# Minibinder design against a halobacterial Panacea domain protein

The target was the antitoxin SocA-like Panacea domain-containing protein from Halobacteria.

Target sequence: MARIDEIDRRTDVVFILFYFAEQVRGVTKLQKLLFLIEQETEFFEEYEDDVAFEFAPYKMGPFSEAVYSELEFLLQLSAIESEPLDSPHLGDESQSDLGNKKFSITPKGEKIASELVGQLEPEYRDELENLVTEYNSMSLTELLQYVYSTYPDFAVESEIRDDVFSEAK

Starting binder sequence: MEELEEELFKQAVITFYMYVKDYYEGGDKEKVKEVVKRIFQEYEEIGEENGISSVEMYFILRDAYELFLDFMEKGLSFEELLLYLQ

Folding the sequences together gives this model.
């Protein structure tokens, strides 16, 4: 029985992300954090066949429908919880039920995620912690500026690029 | 303990098949979500009564649900499910 034998699915990555982030303000930010894990980690190079979200360029940069499915699953299980945001975020890509929400790991989710984090080799664990905490500390505007500047092929469908860079002061 | 966990896994796969299959095939996404949530909650109670933590039960149920989804994708019968679980 291979209950906790390896990180081998997209859901595992979302749990690990929320373990380190604790709270993510908006599904658009969640999309970019998961995208950046795929672009910037040796963890993803090791596990990619099992955990890839298959991001593509879209209206607010890199986007994957699978992120919504995984987020809804964690909400369904009460592994994370949602609250309305205090104010609307710029260019929310969400479908109706996920729009303008912040998402927080629950005590149940933290326990599950802790077991998954424990399966990571220390190098990957440190890498993921550093990436997630750094990028999640950025505002969505700052994060989008980084993504558009660093990954321009994923910015080609953006409807908000000019707005994002005009706010960068 | 591992024999109990294996039996719970097999029981959970059967439970998903019995209670979720028709809603899943009918495309009733909201009912599927409701029933899956209830199954997770009920099995967590069973686990607590038998010394299995809610975290461990999550992993058992996660694997059981994914096997159920794989069976639905492949169109396997209940009899084929039972043979696989032996």
């Amino acid at each position: 029985m291979a209950r906790i034998d390896e990180i081998d699915r997209r859901t595992d990555v979302v749990f690990i992300l929320f373990y380190f982030a604790e709270q993510v303000r908006g599904v658009t930010k969640l999309q970019k954090l998961l995208f950046l894990i795929e672009q910037e980690t040796e963890f993803f190079e090791e596990y990619e066949d099992d955990v890839a979200f298959e991001f593509a360029p879209y209206k607010m940069g890199p986007f994957s429908e699978a992120v919504y499915s995984e987020l809804e699953f964690l909400l369904q299980l009460s592994a994370i919880e949602s609250e309305p945001l205090d104010s609307p975020h710029l260019g929310d890509e969400s479908q109706s039920d996920l729009g303008n929400k912040k998402f927080s790991i629950t005590p149940k989710g933290e326990k599950i995620a802790s077991e998954l984090v424990g399966q990571l080799e220390p190098e990957y664990r440190d890498e993921l912690e550093n990436l997630v905490t750094e990028y999640n500390s950025m505002s969505l505007t700052e994060l989008l500026q980084y993504v558009y500047s660093t990954y321009p092929d994923f910015a080609v469908e953006s409807e908000i690029r000019d707005d994002v860079f005009s706010e960068a002061k | 303990m591992e024999e109990l966990e294996e039996e719970l896994f097999k029981q959970a796969v059967i439970t998903f098949y019995m209670y979720v299959k028709d809603y899943y095939e009918g495309g009733d996404k909201e009912k599927v979500k409701e029933v899956v949530k209830r199954i997770f909650q009920e099995y967590e109670e069973i686990g607590e009564e038998n010394g299995i933590s809610s975290v461990e039960m999550y992993f058992i149920l996660r694997d059981a649900y994914e096997l159920f989804l794989d069976f639905m994708e492949k169109g396997l019968s209940f009899e084929e499910l039972l043979l696989y679980l032996q």

All structures and binding outcomes below were computed rather than measured.

## Round 1

Swapping binder glutamate 56 to lysine and arginine 62 to lysine, both in helix 3, was predicted to leave a weaker binder than the starting design, which remained the parent. Lys62 kept the salt bridge to target Asp12 but lost arginine's hydrogen bond to the target Arg3 backbone and its packing against target Arg9. Glu56 had only grazed the target, so position 62 seemed the likelier cause.

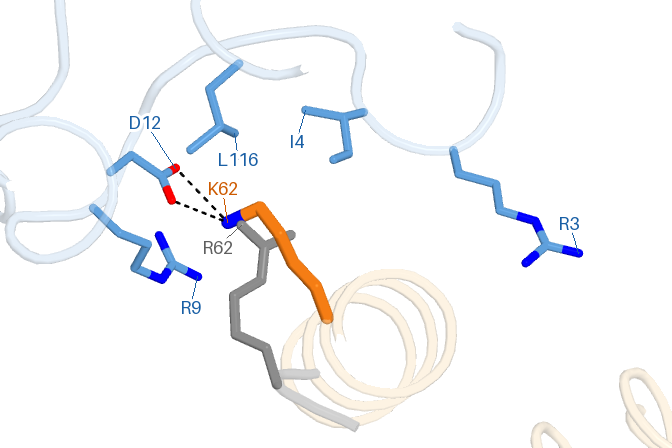
Arginine 62 to lysine, with the old side chain gray, the new one orange, and target residues including Arg3, Arg9 and Asp12 blue. Only one of the repeated predictions is pictured each time, with dashes for its possible hydrogen bonds; the text goes by what most predictions agree on, which may be fewer bonds.

## Round 2

Mutating glutamate 44 to alanine in helix 2 and arginine 62 to leucine rendered the binder far less potent than the parent in the prediction. No reliable pose emerged. Neither replacement could form the original salt bridges, to target Lys108 and Asp12 respectively, and either loss may have mattered.

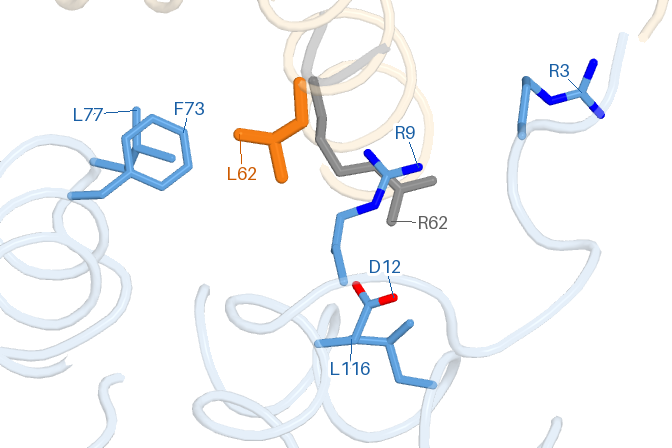
Arginine 62 to leucine, laid onto the parent's pose near target Arg3, Arg9 and Asp12.

## Round 3

With glutamate 5 to glutamine in helix 1 and glutamate 66 to phenylalanine in helix 3, the binder was expected to outbind the parent by a wide margin. Salt bridges to target Arg3 and Arg9 disappeared. Gln5 made no lasting contact, whereas Phe66 settled against target Thr11, Glu70 and Phe73.

In the shifted pose, binder Val36 and Phe40 reached target Gln76, and Phe40 also met target Phe73. Burying the new ring plausibly outweighed the lost charge pairs, although neither mutation was tested alone. This design became the parent.

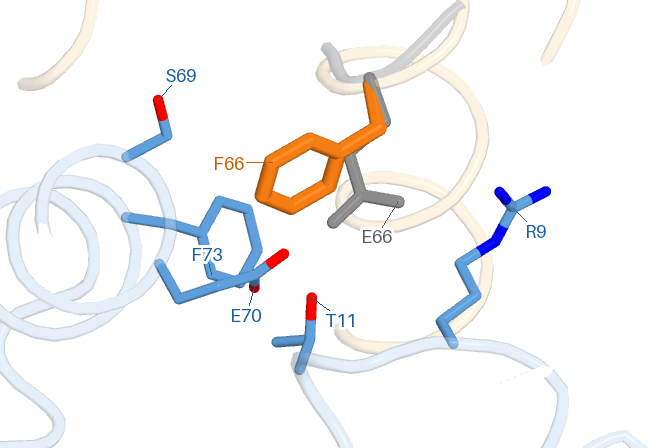
Glutamate 66 to phenylalanine near target Thr11, Glu70 and Phe73, with the old binder laid onto the new pose.

## Round 4

For leucine 61 to alanine with tyrosine 65 to phenylalanine, both in helix 3, the computed consequence was much worse binding. Tyr65 had rested on target Phe73, and Leu61 had brushed target Phe73 and Leu77. Neither replacement held a contact, and the pose moved. Leucine's bulk or tyrosine's hydroxyl may have helped seat the helix.

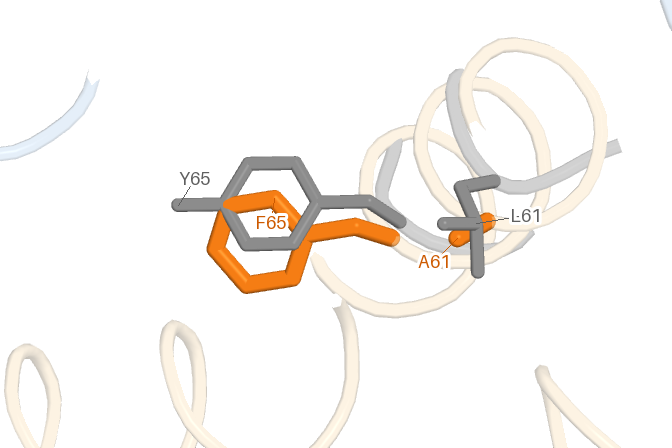
Tyrosine 65 to phenylalanine and leucine 61 to alanine, overlaid in the new pose with no target residue close enough to draw.

## Round 5

The variant carrying valine 55 to glutamine and tyrosine 58 to asparagine, in helix 3, showed far weaker predicted binding than the parent. It could not be placed with confidence. Val55 had lain against target Lys111, Ile112 and Glu115, while Tyr58 had touched target Thr11, Phe15, Phe73 and Ile112 and hydrogen-bonded to target Asp12. Polar amides probably substituted poorly for that largely hydrophobic packing.

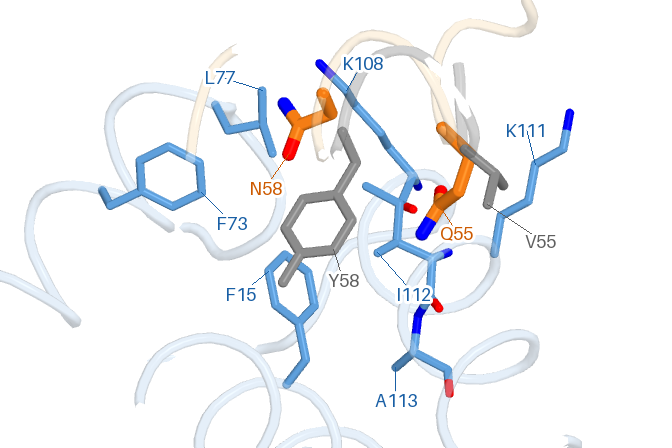
Tyrosine 58 to asparagine and valine 55 to glutamine, laid onto the parent's pose near target Phe15, Phe73, Lys111 and Ile112.

## Round 6

Applied to the parent, tyrosine 58 to isoleucine and leucine 61 to phenylalanine strongly disfavored modelled binding. The pose was uncertain. Isoleucine retained hydrophobicity but lacked tyrosine's reach and its hydroxyl for target Asp12, and a ring at binder position 61 may have added crowding.

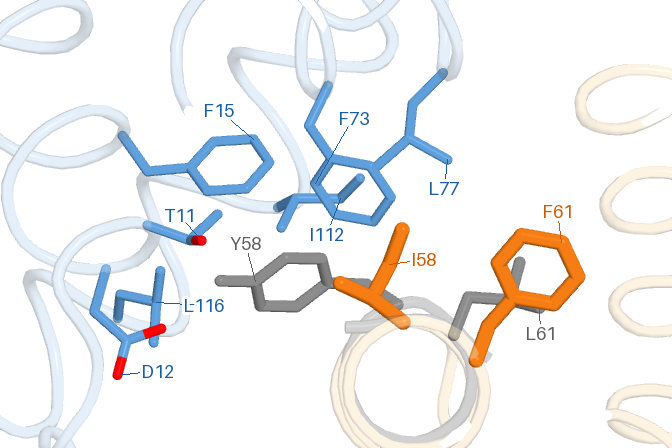
Tyrosine 58 to isoleucine and leucine 61 to phenylalanine, with target Asp12, Phe15, Phe73 and Leu77.

## Round 7

Swapping lysine 33 to glutamate and glutamate 44 to glutamine, both in helix 2, was predicted to leave a much weaker binder. Their respective salt bridges to target Glu72 and Lys108 were lost. In the altered pose, Glu33 hydrogen-bonded to target Ser69 but sat near the like charge of target Glu70. Complementary charges had probably kept this helix aligned.

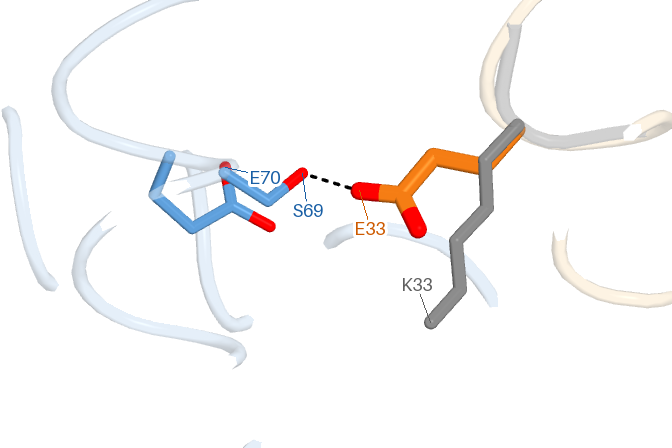
Lysine 33 to glutamate beside target Ser69 and Glu70, with the parent laid onto the new pose.

## Round 8

Mutating lysine 37 to glutamine in helix 2 and phenylalanine 59 to asparagine in helix 3 was expected to render the binder less potent than the parent. Gln37 leaned on target Gln76, which lysine had only skimmed. Asn59, however, gave up phenylalanine's packing against target Ile4 and Leu116, and binder Lys33 lost its salt bridge as the pose moved. A small amide likely suited those aliphatic residues poorly.

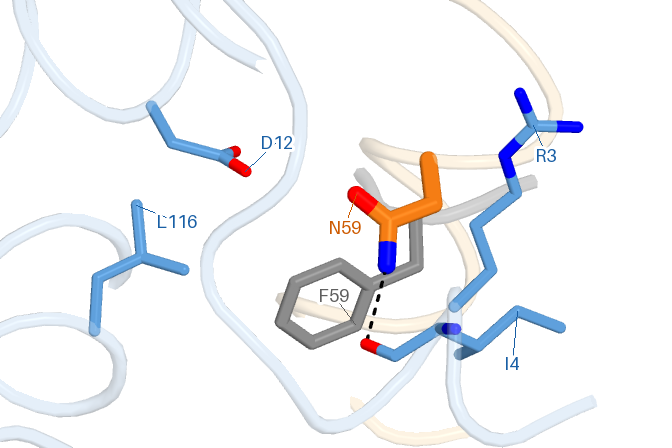
Phenylalanine 59 to asparagine, with target Ile4, Asp12 and Leu116.

## Round 9

With arginine 62 to tyrosine included, the binder was predicted to fall far short of the parent. Arg62 had formed salt bridges with target Asp8 and Asp12 and a hydrogen bond to the target Glu6 backbone. Tyr62 hydrogen-bonded to target Asp12 and touched target Leu116 in a different pose. A neutral ring apparently could not replace a cation at this acidic patch.

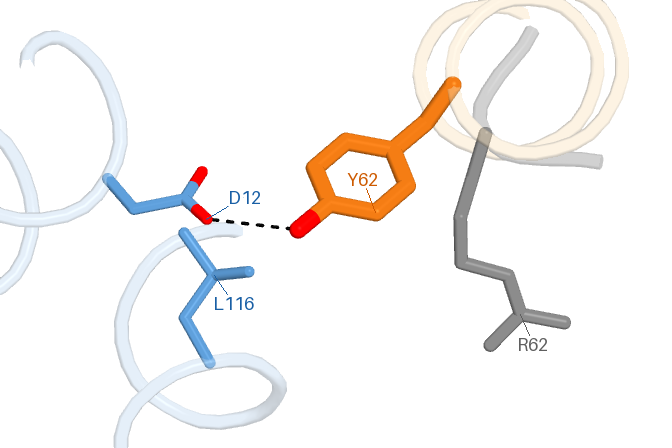
Arginine 62 to tyrosine near target Asp12 and Leu116, with the parent laid onto the new pose.

## Round 10

For lysine 37 to histidine, the computed consequence was worse binding. His37 engaged the target more than lysine had, contacting its Phe73 and hydrogen-bonding to its Gln76. Yet binder Lys33, Val36 and Phe40 all lost their packing against that glutamine, suggesting that the local gain displaced a better arrangement of helix 2.

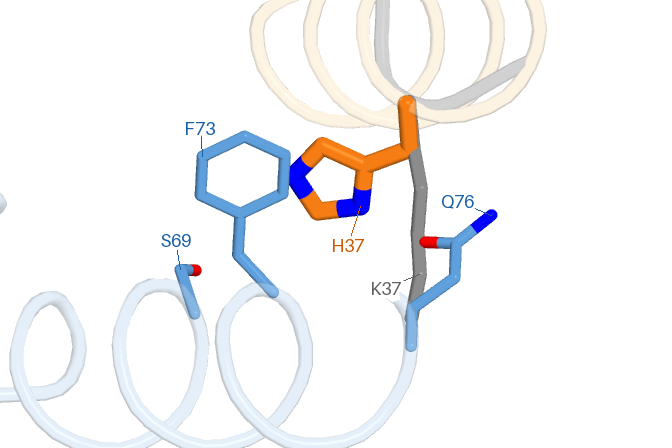
Lysine 37 to histidine near target Phe73 and Gln76, with the parent laid onto the new pose.

## Round 11

The variant combining lysine 37 to glutamate and phenylalanine 59 to leucine showed much weaker predicted binding than the parent. Without a dependable pose, the cause stayed unresolved. The charge reversal may have been unfavorable, or leucine may have covered target Ile4 and Leu116 less well than the ring.

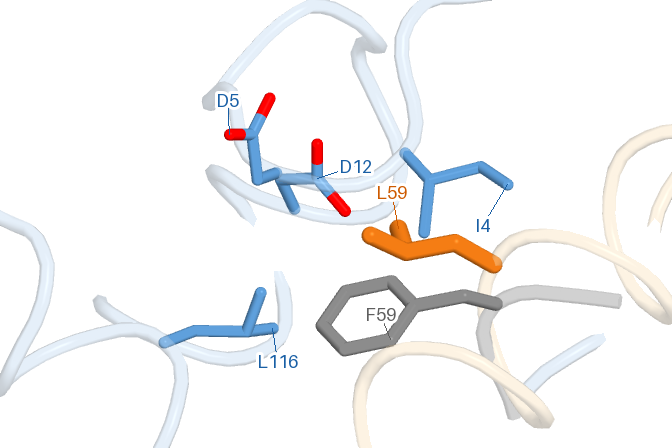
Phenylalanine 59 to leucine, with target Ile4, Asp12 and Leu116.

## Round 12

Applied to the parent, arginine 62 to glutamine sharply disfavored predicted binding. Gln62 retained only the packing against target Arg9, losing the salt bridges to target Asp8 and Asp12. Relieving repulsion from that target arginine seemed to be worth much less than pairing with the aspartates.

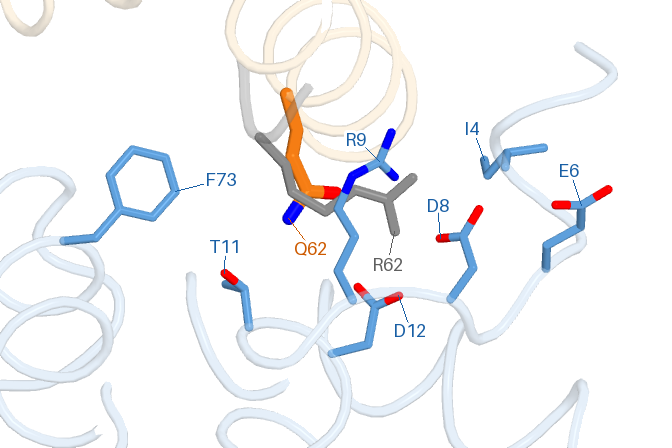
Arginine 62 to glutamine, with target Asp8, Arg9 and Asp12.

## Round 13

Swapping valine 55 to tyrosine was expected to leave a far weaker binder. No trustworthy complex was obtained. Compact valine had fitted against target Lys111, Ile112 and Glu115, where a large ring may have lacked room.

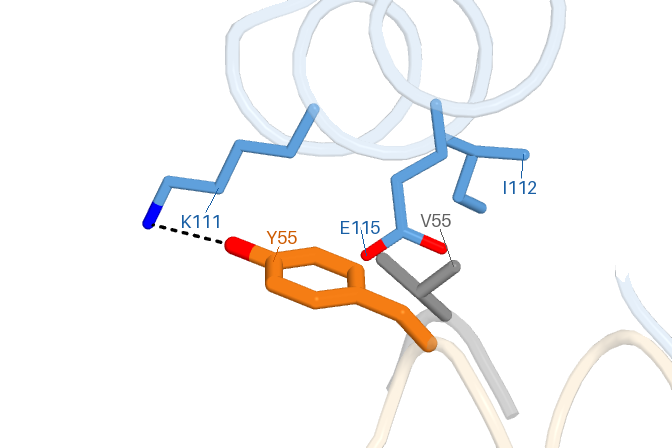
Valine 55 to tyrosine, with target Lys111, Ile112 and Glu115.

## Round 14

Mutating glutamate 44 to lysine and leucine 61 to alanine rendered the modelled binder much less potent than the parent. Its placement was uncertain. Lys44 would presumably repel target Lys108, formerly this position's salt-bridge partner, but Ala61 had also featured in the round 4 setback and could have contributed.

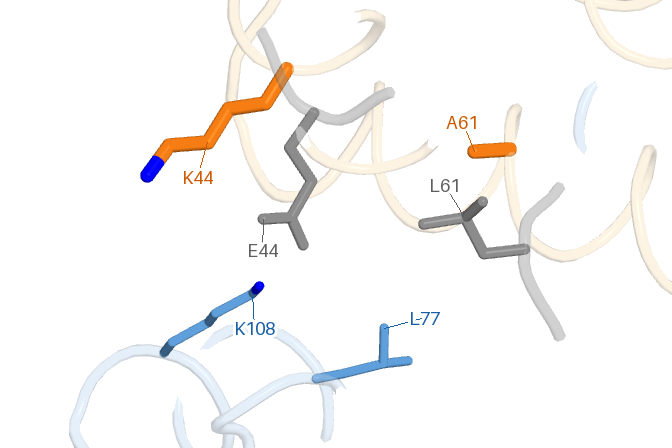
Glutamate 44 to lysine and leucine 61 to alanine, with target Leu77 and Lys108.

## Round 15

With tyrosine 58 to glycine and phenylalanine 66 to leucine included, the binder was predicted to underperform the parent severely. No convincing pose was found. Both lost rings had contacted target Thr11 and Phe73, and glycine may also have destabilized binder helix 3.

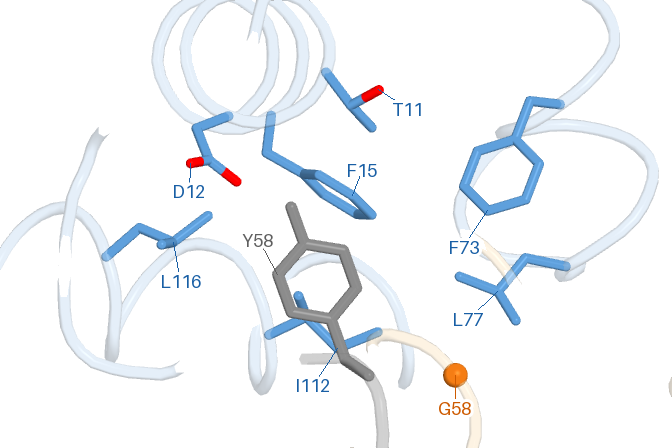
Tyrosine 58 to glycine, with target Thr11, Phe15, Phe73 and Ile112.

## Round 16

For arginine 62 to lysine with neighboring aspartate 63 to glutamate, the computed consequence was far worse binding. Both charges were preserved, but Lys62 bridged only to target Asp12, losing target Asp8, and Glu63 lost the bridge to target Arg9. Side-chain geometry therefore seemed to matter too: arginine's broad guanidinium can engage more partners than lysine's amine.

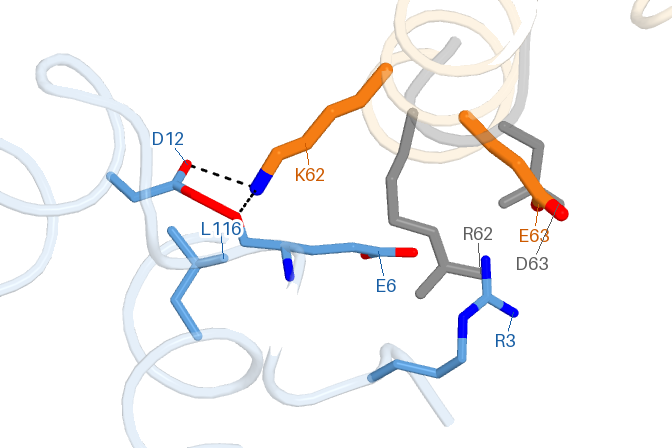
Arginine 62 to lysine and aspartate 63 to glutamate near target Arg3, Glu6 and Asp12, with the parent laid onto the new pose.

## Round 17

The variant with valine 32 to tryptophan, in helix 2, showed stronger predicted binding than the parent and replaced it. Val32 had made no persistent contact, and Trp32 only grazed target Gln76, so direct contact hardly explained the gain. The effect may have been indirect: binder Tyr65 gained a hydrogen bond to target Gln76 and binder Arg62 reached target Phe73, although binder Val55 left target Lys111.

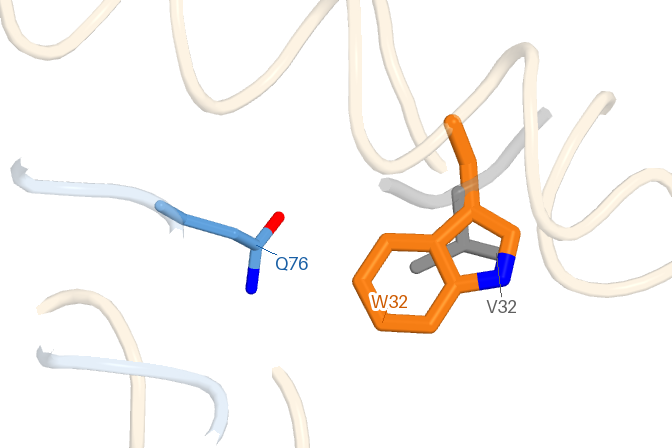
Valine 32 to tryptophan, with target Gln76.

## Round 18

Applied to the new parent, phenylalanine 66 to tyrosine strongly disfavored modelled binding. Phe66 had nestled against target Ser69, Glu70 and Phe73. Tyr66 instead lay against target Arg9 and Thr11, hydrogen-bonding to the target's Thr11 backbone and Glu70. Satisfying the hydroxyl apparently drew the ring away from more valuable packing, and the parent was kept.

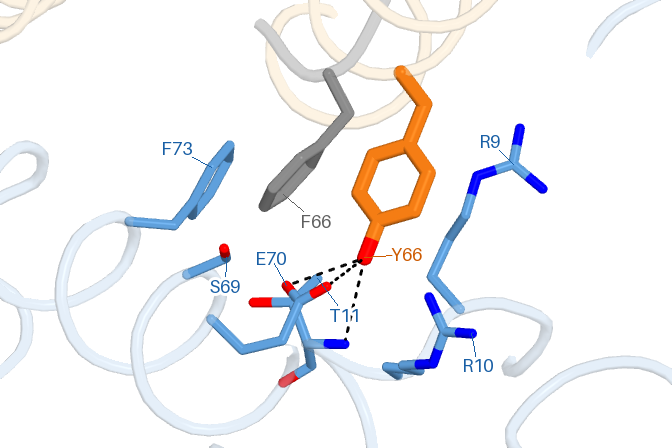
Phenylalanine 66 to tyrosine, with target Arg9, Thr11, Glu70 and Phe73.

## Final design and target preferences

The best design came from round 17, with far better predicted binding than the start and a confidently modelled interface. It carried glutamate 5 to glutamine, valine 32 to tryptophan and glutamate 66 to phenylalanine.

Final binder sequence: MEELQEELFKQAVITFYMYVKDYYEGGDKEKWKEVVKRIFQEYEEIGEENGISSVEMYFILRDAYFLFLDFMEKGLSFEELLLYLQ

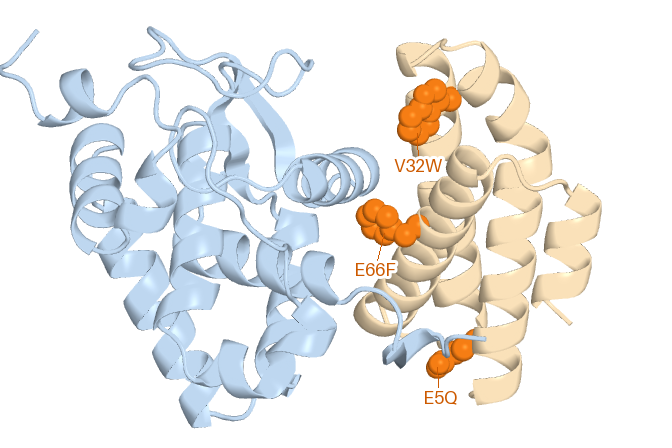
The final complex, with the target pale blue, the binder pale orange and side chains that differ from the start as orange spheres.

The predictions favored an aromatic face on binder helix 3, with Tyr58, Tyr65 and Phe66 gathered around target Phe73, and Tyr58 also reaching target Asp12, Phe15 and Ile112. Single mutations supported phenylalanine over tyrosine at 66, compact valine over tyrosine at 55, and arginine at 62 to pair with target Asp12. Support for keeping binder Tyr58, Phe59, Leu61, Asp63 and Tyr65 came only from paired mutations.

On helix 2, the models favored positive Lys33 opposite target Glu72 and negative Glu44 opposite target Lys108, again on paired evidence. They also favored tryptophan at 32, with hydrophobic Val36 and Phe40 resting against target Gln76. They disfavored neutralizing or reversing those charges, shrinking the central aromatics, and adding hydrogen bonds at the expense of existing packing.